Biochemist: A methionine at the end of a helix stands out in this site on OsmC, the osmotically inducible protein from Flavobacteriia. We begin with a helical minibinder of 75 residues.

The target sequence is MDMLNNINMAGLSEYTNEVRENNIEGKASFGVELNWESGTKTVVKTKNMTLGNHKITRNFNFTIDEPTQLLGVNCAPNPSEYLLGGLAGCMAVTFMAGATAMNIEIDQLTLEIDGEYNYKGFLGLDPDANPGFSELKFIYKVKGNGTQEQYNKLIERVSKHSPNFNTMQNEVRMIGELKE

The starting binder is SQREKTIRTLRMAIEMGKELLAKPDDDIDDDALWDFYFPAMGGIRAATDDPEEQRLAAEASALFDELLAIDARRN

Predicted starting complex, target first:
Amino acid sequence: MDMLNNINMAGLSEYTNEVRENNIEGKASFGVELNWESGTKTVVKTKNMTLGNHKITRNFNFTIDEPTQLLGVNCAPNPSEYLLGGLAGCMAVTFMAGATAMNIEIDQLTLEIDGEYNYKGFLGLDPDANPGFSELKFIYKVKGNGTQEQYNKLIERVSKHSPNFNTMQNEVRMIGELKE
Amino acid sequence: SQREKTIRTLRMAIEMGKELLAKPDDDIDDDALWDFYFPAMGGIRAATDDPEEQRLAAEASALFDELLAIDARRN
Repeated sequence: MDMLNNINMAGLSEYTNEVRENNIEGKASFGVELNWESGTKTVVKTKNMTLGNHKITRNFNFTIDEPTQLLGVNCAPNPSEYLLGGLAGCMAVTFMAGATAMNIEIDQLTLEIDGEYNYKGFLGLDPDANPGFSELKFIYKVKGNGTQEQYNKLIERVSKHSPNFNTMQNEVRMIGELKE
Repeated sequence: SQREKTIRTLRMAIEMGKELLAKPDDDIDDDALWDFYFPAMGGIRAATDDPEEQRLAAEASALFDELLAIDARRN
């Protein structure tokens, strides 16, 4: 069976119907555990995931660091780069699902995300400064058999339905706790 | 069964498509189009050589093509 864009639309439709009939099937949980190793270097492990009543083993880890200019050893992407990468990855999956649902073949999809902030916020040099991003700029480069209008509709859908896009754009309640 | 799931998906997509097509082009909501595109394409891709699945997939495909064309021209 040919799968347009290598996406199983039949499976996605079946899963969608299952969630429609019983919303708990759409409930997903994820998590990570970070351990500081040395200096600016840390190692992150994915926790197991749940989806509905399925328990899904996630056995991945990755390193986070900083460039030498920020007192790191430049051995891995930094925290902001992973944040933007995760955002871009989520947006790309949402884009490709929509394109496939519209019967559009995508030959190339590139998504660039750029942002800036001033480390004076992190350093406490200006307590009124935003220590994080105030704006992110997105550039899509798309090649396929769709029209520019169709690509614009896909981009609009990404902004509405990408979980990570909406997590970044909306307020998220942040709760911290120290374990003894 | 997989057959029952495919037939259900196609019938739902066909019902959605007919409701959308009955509206004036400019009254068709974009979110409703997306709610149609996904099950329509999912059902069409899932259909086997089963005669009922083929009949429903052909009907869903006709609605899909018509609504996609309407979507393109109303923008």

Structural biologist: Every structure and outcome here is computed, and none rests on a binding measurement. That methionine is the target's Met102. The binder's second helix lays Trp34, Tyr37, Phe38 and Met41 across it and the nearby target residues Ala101 and Met9, while the first and third helices add contacts on either side. Each design is compared with the working design, the best so far.

Biochemist: What happens when the binder takes glycine 42 to leucine, arginine 45 to phenylalanine and phenylalanine 64 to leucine?

Structural biologist: That design is far inferior by the score. Gly42 originally lies close to target Met9, Ala10 and Ser13, Arg45 hydrogen-bonds to target Asn103, and Phe64 rests on target Met102. Leucine may crowd the space at 42, but the new complex has no reliable arrangement to inspect.

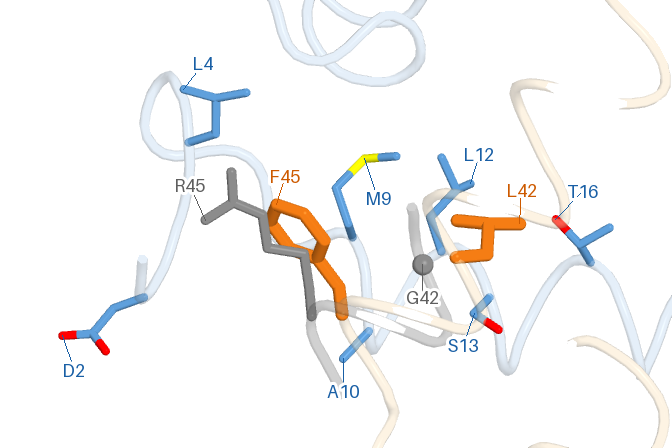
Arginine 45 to phenylalanine and glycine 42 to leucine near target Leu4, Met9 and Ser13, with old side chains gray, new ones orange and target residues blue. Dashes in these pictures mark polar contacts in a single prediction; a bond that most other predictions lack is treated as absent in the text.

Biochemist: And glutamine 2 to histidine, methionine 41 to asparagine and alanine 46 to valine?

Structural biologist: It is a much poorer predicted binder. His2 makes no lasting contact, Asn41 hydrogen-bonds to the target backbone at Thr100 and Ala101, and Val46 reaches target Met1. However, Trp34 loses target Met102 and Leu154, and that lost nonpolar packing may outweigh the additions.

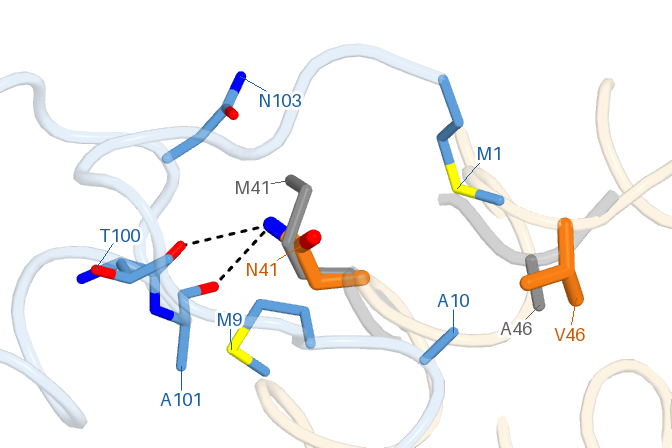
Methionine 41 to asparagine and alanine 46 to valine beside target Met9, Ala10 and Ala101.

Biochemist: What about glutamine 2 to arginine alone?

Structural biologist: The replacement is predicted to be tolerated, without gain. Gln2 only grazes target Glu14, and arginine finds no steady partner. Lys5 picks up a salt bridge to target Glu18, but the starting sequence remains the working design.

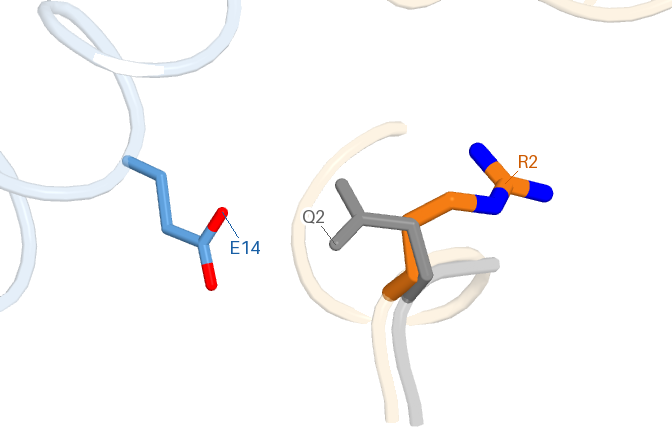
Glutamine 2 to arginine near target Glu14.

Biochemist: Suppose we take lysine 5 to asparagine, threonine 9 to leucine and glycine 42 to glutamate.

Structural biologist: This is predicted to be severely damaging, and the binder's placement becomes uncertain. Asparagine cannot keep Lys5's salt bridge to target Glu14, nor leucine Thr9's hydrogen bond to target Asn17. Position 42 again gains bulk, though the causes cannot be separated.

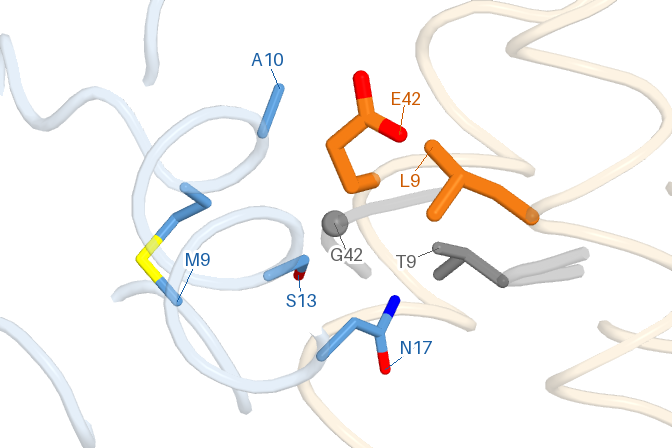
Glycine 42 to glutamate and threonine 9 to leucine near target Met9, Ser13 and Asn17.

Biochemist: How about lysine 5 to tyrosine, methionine 41 to glutamine and phenylalanine 64 to asparagine?

Structural biologist: The design is predicted to bind far more weakly. It removes the charge facing target Glu14 and both hydrophobic side chains flanking target Asn103. With no trustworthy model of the complex, no single replacement can be blamed.

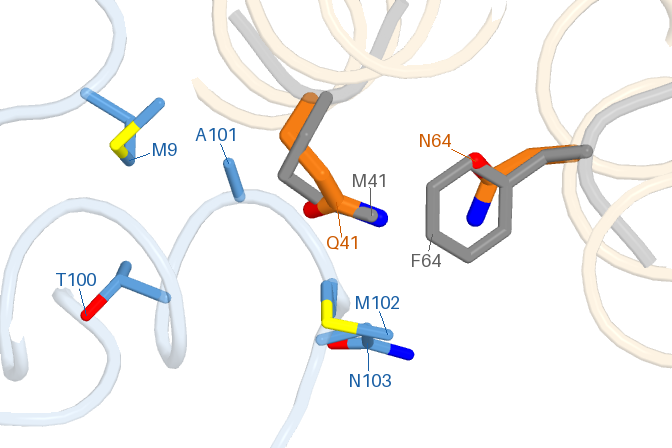
Methionine 41 to glutamine and phenylalanine 64 to asparagine around target Ala101, Met102 and Asn103.

Biochemist: In the third helix, what does aspartate 71 to tyrosine do?

Structural biologist: It makes a poorer predicted binder. Tyrosine still lies against target Lys153, but it cannot form the aspartate's salt bridge. Asp30 pairs with that lysine instead, apparently without compensating, so a negative charge at 71 seems useful.

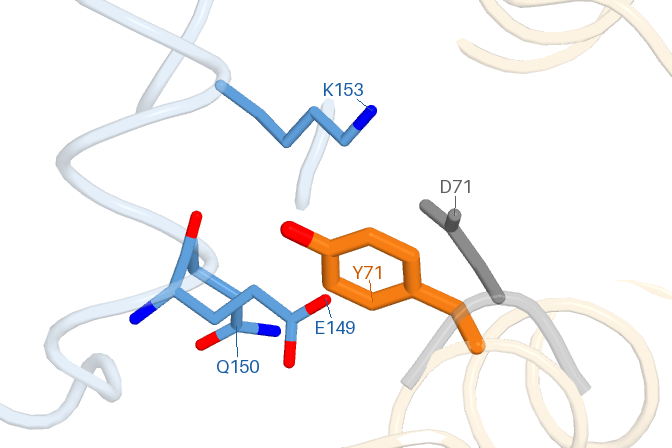
Aspartate 71 to tyrosine beside target Gln150 and Lys153.

Biochemist: Now consider aspartate 27 to glutamate, phenylalanine 38 to isoleucine and alanine 46 to glycine.

Structural biologist: This is superior by the score, and it becomes the working design. Phe38 reaches between target Met9, Ala101 and Arg157, whereas the smaller, branched Ile38 settles against target Ser13 and Thr16. Gly46 eases away from target Ala10, Arg45 gains target Met9, and Glu27 stays clear in its loop. Less bulk may seat the second helix better, but the credit is shared.

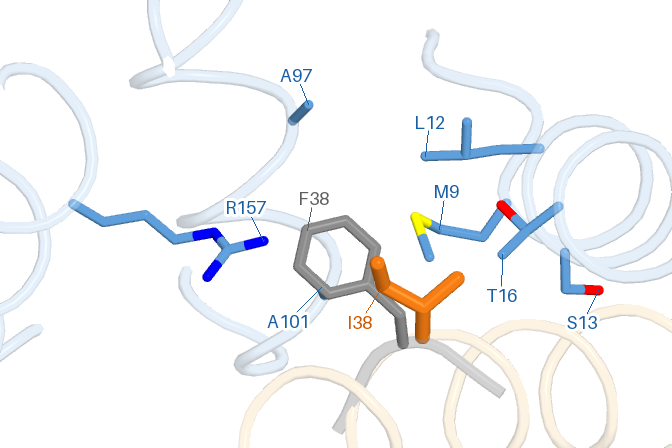
Phenylalanine 38 to isoleucine among target Met9, Ser13, Thr16 and Ala101.

Biochemist: From there, what of methionine 16 to proline, aspartate 30 to glutamine and phenylalanine 64 to tyrosine?

Structural biologist: The combination is predicted to be damaging. Tyr64 hydrogen-bonds to the target backbone at Ala101 and Asn103 but gives up packing on Met102. Gln30 merely brushes target Lys153, and Arg45 loses target Leu4 and Met9. Proline, lacking an amide hydrogen, may also distort the first helix.

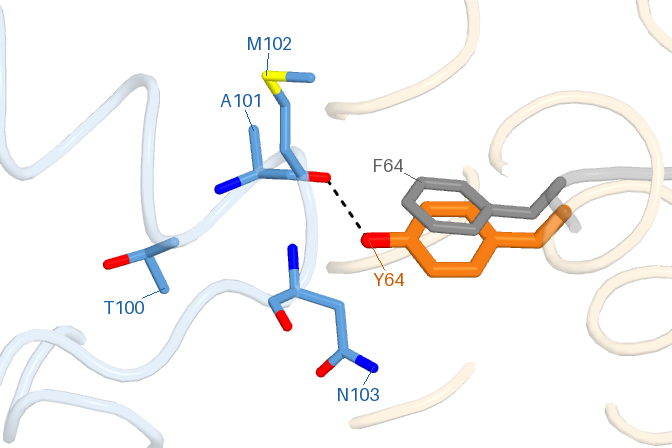
Phenylalanine 64 to tyrosine beside target Ala101, Met102 and Asn103.

Biochemist: And isoleucine 38 to methionine, proline 51 to glutamate and leucine 68 to arginine?

Structural biologist: That design is predicted to bind more weakly. Met38 trades target Thr16 for Leu12, Arg68 hydrogen-bonds to the backbone of target Met102, and Glu51 stays off the interface. Methionine's flexibility or a positive charge near target Lys153 could be costly, but the contacts don't settle it.

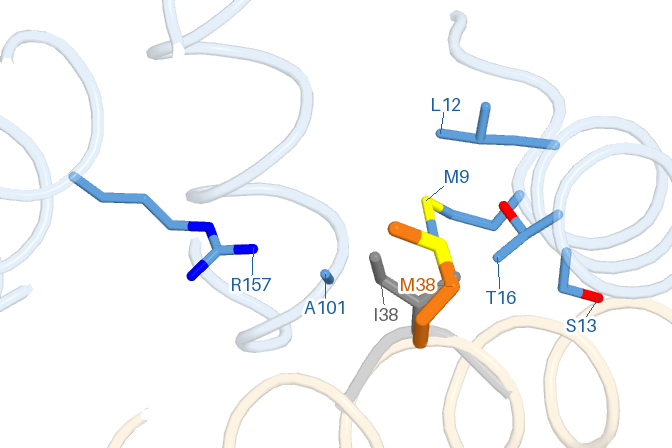
Isoleucine 38 to methionine near target Leu12, Ser13 and Thr16.

Biochemist: How do tryptophan 34 to aspartate, glycine 46 to phenylalanine and leucine 68 to glutamine fare?

Structural biologist: They are predicted to be highly damaging. The tryptophan's broad ring covers target Gly98, Met102, Leu154 and Arg157, while aspartate keeps only Arg157, through a salt bridge. Phe46 reaches target Met1 and Ala10, and Gln68 bonds to the backbone of target Met102. Uncovering the nonpolar patch is a likely cost.

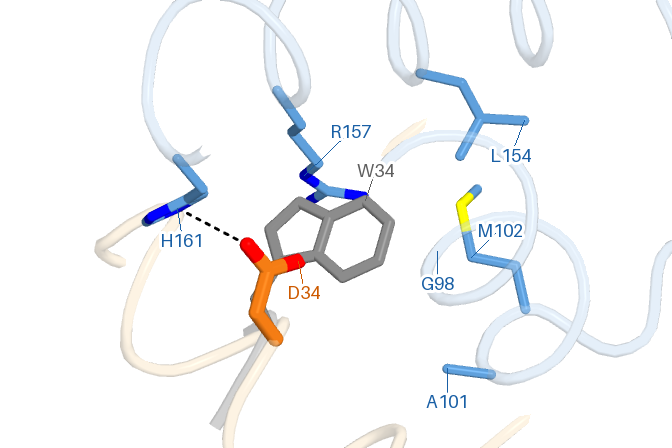
Tryptophan 34 to aspartate among target Gly98, Met102, Leu154 and Arg157.

Biochemist: What if we take tryptophan 34 to tyrosine, aspartate 35 to isoleucine and arginine 45 to leucine?

Structural biologist: The result is a far poorer predicted binder. Tyrosine retains target Gly98 and Arg157 but misses Met102 and Leu154, suggesting that a smaller ring cannot span the patch. Leu45 also forfeits the arginine's polar links to target Asp2 and Asn103, while Ile35, like the aspartate, hardly meets target Arg20.

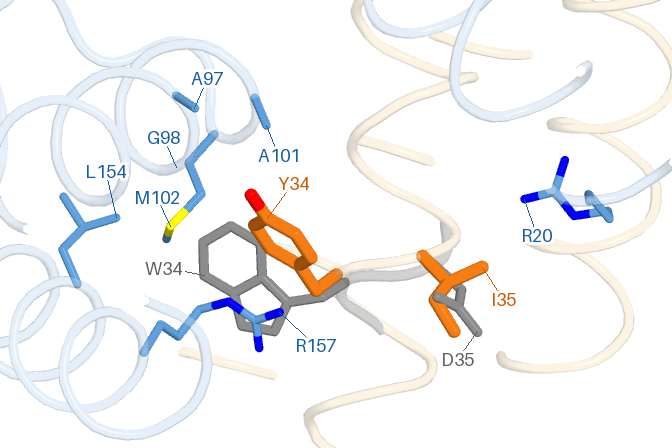
Tryptophan 34 to tyrosine and aspartate 35 to isoleucine with target Arg20, Met102, Leu154 and Arg157.

Biochemist: Take methionine 12 to tyrosine, methionine 41 to asparagine and glycine 43 to threonine.

Structural biologist: That is inferior by the score. Tyr12 keeps the contact with target Arg20. Asn41 hydrogen-bonds to target Ala101 and Asn103 but loses Met9. Thr43 bonds to target Asn17 while Thr9 stops doing so, and Ile38 leaves target Ser13. The polar gains seem to come at the expense of existing contacts.

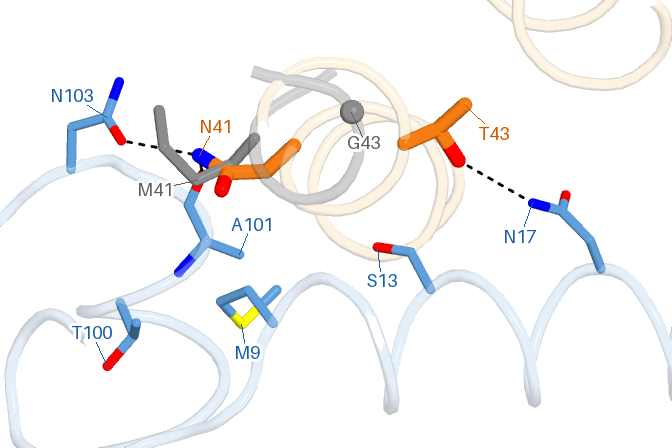
Methionine 41 to asparagine and glycine 43 to threonine near target Asn17, Ala101 and Asn103.

Biochemist: What follows from lysine 5 to asparagine, phenylalanine 64 to leucine and alanine 72 to phenylalanine?

Structural biologist: Binding is predicted to be much weaker. Asn5 lets go of target Glu14, Leu64 no longer reaches target Met102 or Asn103, and Arg45 slips off target Leu4 and Met9. Phe72 meets target Gln150, evidently too little to offset losses across the interface.

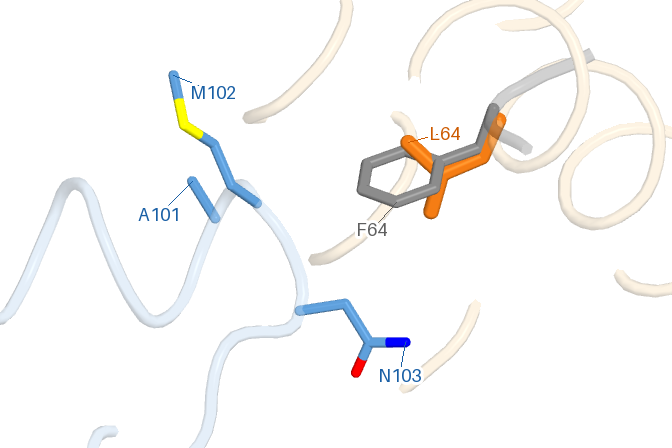
Phenylalanine 64 to leucine near target Ala101, Met102 and Asn103.

Biochemist: And proline 39 to isoleucine, methionine 41 to glutamine and arginine 45 to tyrosine, all in the second helix?

Structural biologist: Together they are predicted to be advantageous, giving a new working design. Ile39 fits against target Ser13 and Thr16, where proline makes little contact, and may regularize the helix. Gln41 preserves methionine's packing, including target Met9, and adds hydrogen bonds to target Asn103 and the Thr100 backbone. Tyr45 lies along the target's N-terminus, and Asp35 gains a salt bridge to target Arg20. Since glutamine 41 also appears in a much poorer predicted binder, its companions presumably matter.

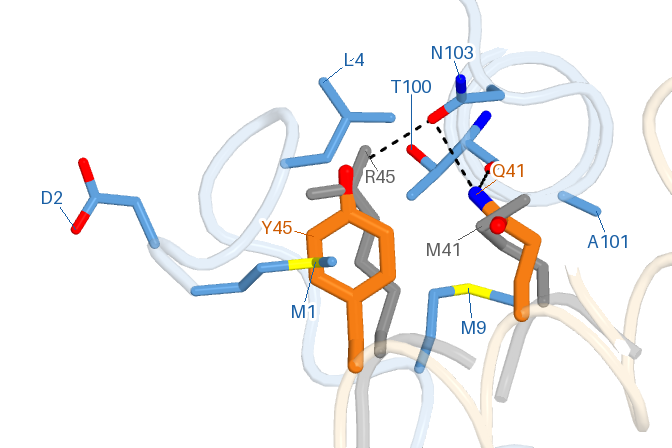
Methionine 41 to glutamine and arginine 45 to tyrosine with target Leu4, Met9, Thr100 and Asn103.

Biochemist: What about aspartate 35 to leucine, tyrosine 45 to leucine and leucine 68 to phenylalanine?

Structural biologist: The design is about level by the score and is not carried forward. Leu35 drops the salt bridge to target Arg20, and Leu45 exchanges the target's N-terminus and Asn103 for Met9. Phe68 covers target Met102 and Gln150 as Trp34 loses Met102 and Leu154. That substitute cover, with polar gains elsewhere, may balance the losses.

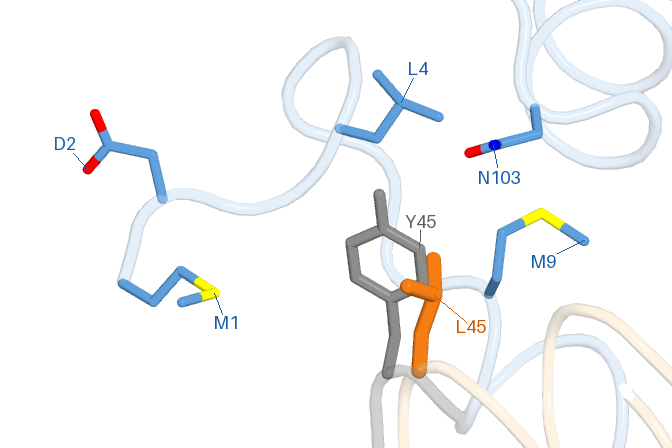
Tyrosine 45 to leucine near target Leu4, Met9 and Asn103.

Biochemist: How does phenylalanine 64 to histidine do by itself?

Structural biologist: It is predicted to bind more tightly, and it becomes the working design. Histidine keeps a flat ring on target Met102 and adds a hydrogen bond to the backbone of target Ala101. Leu68 also closes onto that methionine, although Tyr45 loses its bond to target Asn103. Histidine seems to combine what phenylalanine and tyrosine offer separately here: packing on the methionine and bonding to the backbone.

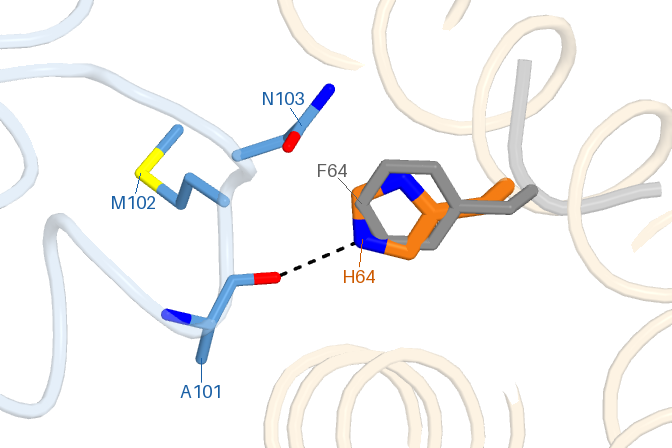
Phenylalanine 64 to histidine beside target Ala101, Met102 and Asn103.

Biochemist: And returning position 45, tyrosine 45 to arginine?

Structural biologist: Predicted binding is essentially unchanged, so tyrosine stays. Tyrosine here contacts target Leu4, while arginine adds Met9, a salt bridge to Asp2 and a hydrogen bond to Asn103. Meanwhile Gln41 loses its bonds to target Thr100 and Asn103, so the changes may cancel.

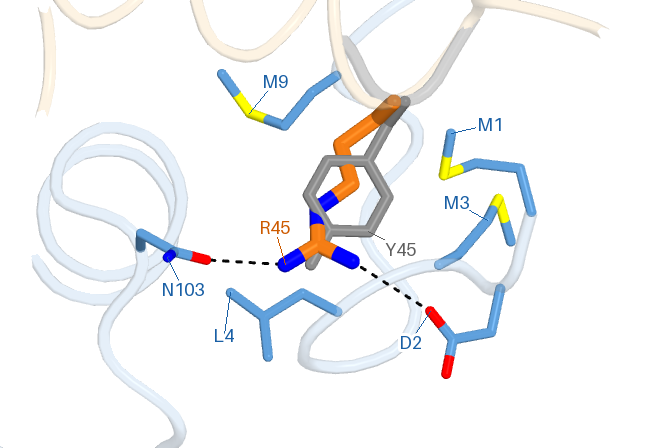
Tyrosine 45 to arginine near target Asp2, Leu4, Met9 and Asn103.

Biochemist: What does aspartate 30 to glutamate change?

Structural biologist: It is predicted to be neutral, and aspartate is kept. Neither side chain holds a steady contact with the target, so the extra length appears to offer nothing.

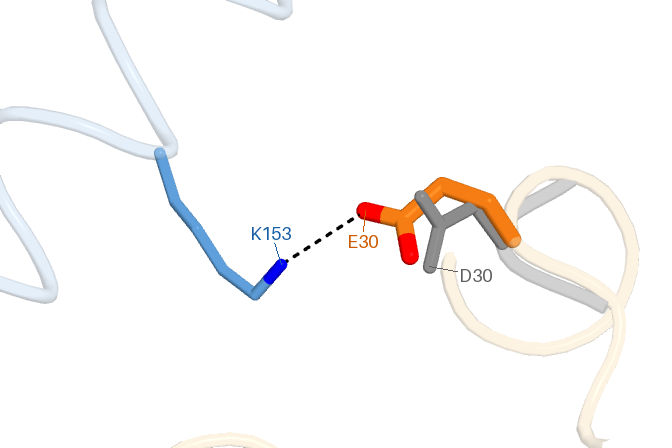
Aspartate 30 to glutamate near target Lys153.

Biochemist: Which design comes out best overall?

Structural biologist: The one carrying Glu27, Ile38, Ile39, Gln41, Tyr45, Gly46 and His64. It is a far better predicted binder than the start, with a confidently modelled interface.

Its sequence is SQREKTIRTLRMAIEMGKELLAKPDDEIDDDALWDFYIIAQGGIYGATDDPEEQRLAAEASALHDELLAIDARRN

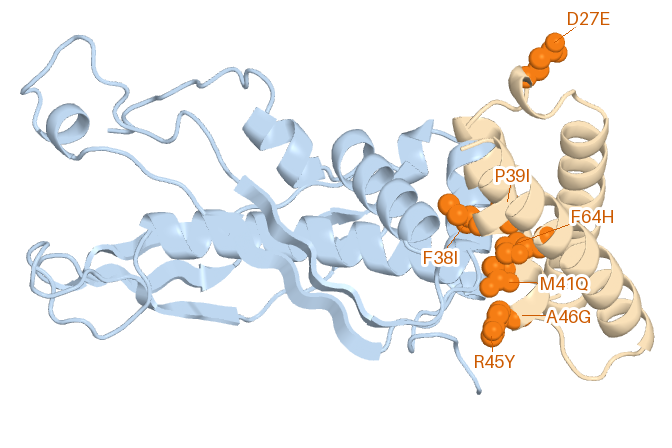
The final complex, with the target pale blue, the binder pale orange and side chains that differ from the start as orange spheres.

Biochemist: So what does this target want from a binder?

Structural biologist: The predictions favor nonpolar cover around target Met102, supplied by Trp34, Tyr37, His64 and Leu68, with the large ring at 34 also reaching target Leu154. They favor branched hydrophobic residues at 38 and 39 against the target helix bearing Ser13. Beside target Ala101, they favor side chains that both pack and hydrogen-bond, as Gln41 and His64 do. Acidic residues at 31, 35 and 71 complement target Lys160, Arg20 and Lys153, while position 45 accepts tyrosine or arginine.

They argue against removing the charge at 71. More tentatively, since these replacements come in groups, they disfavor shrinking Trp34, enlarging Gly42, losing Lys5, putting asparagine at 41 and removing the ring at 64. Added hydrogen bonds appear most useful where the packing around them survives.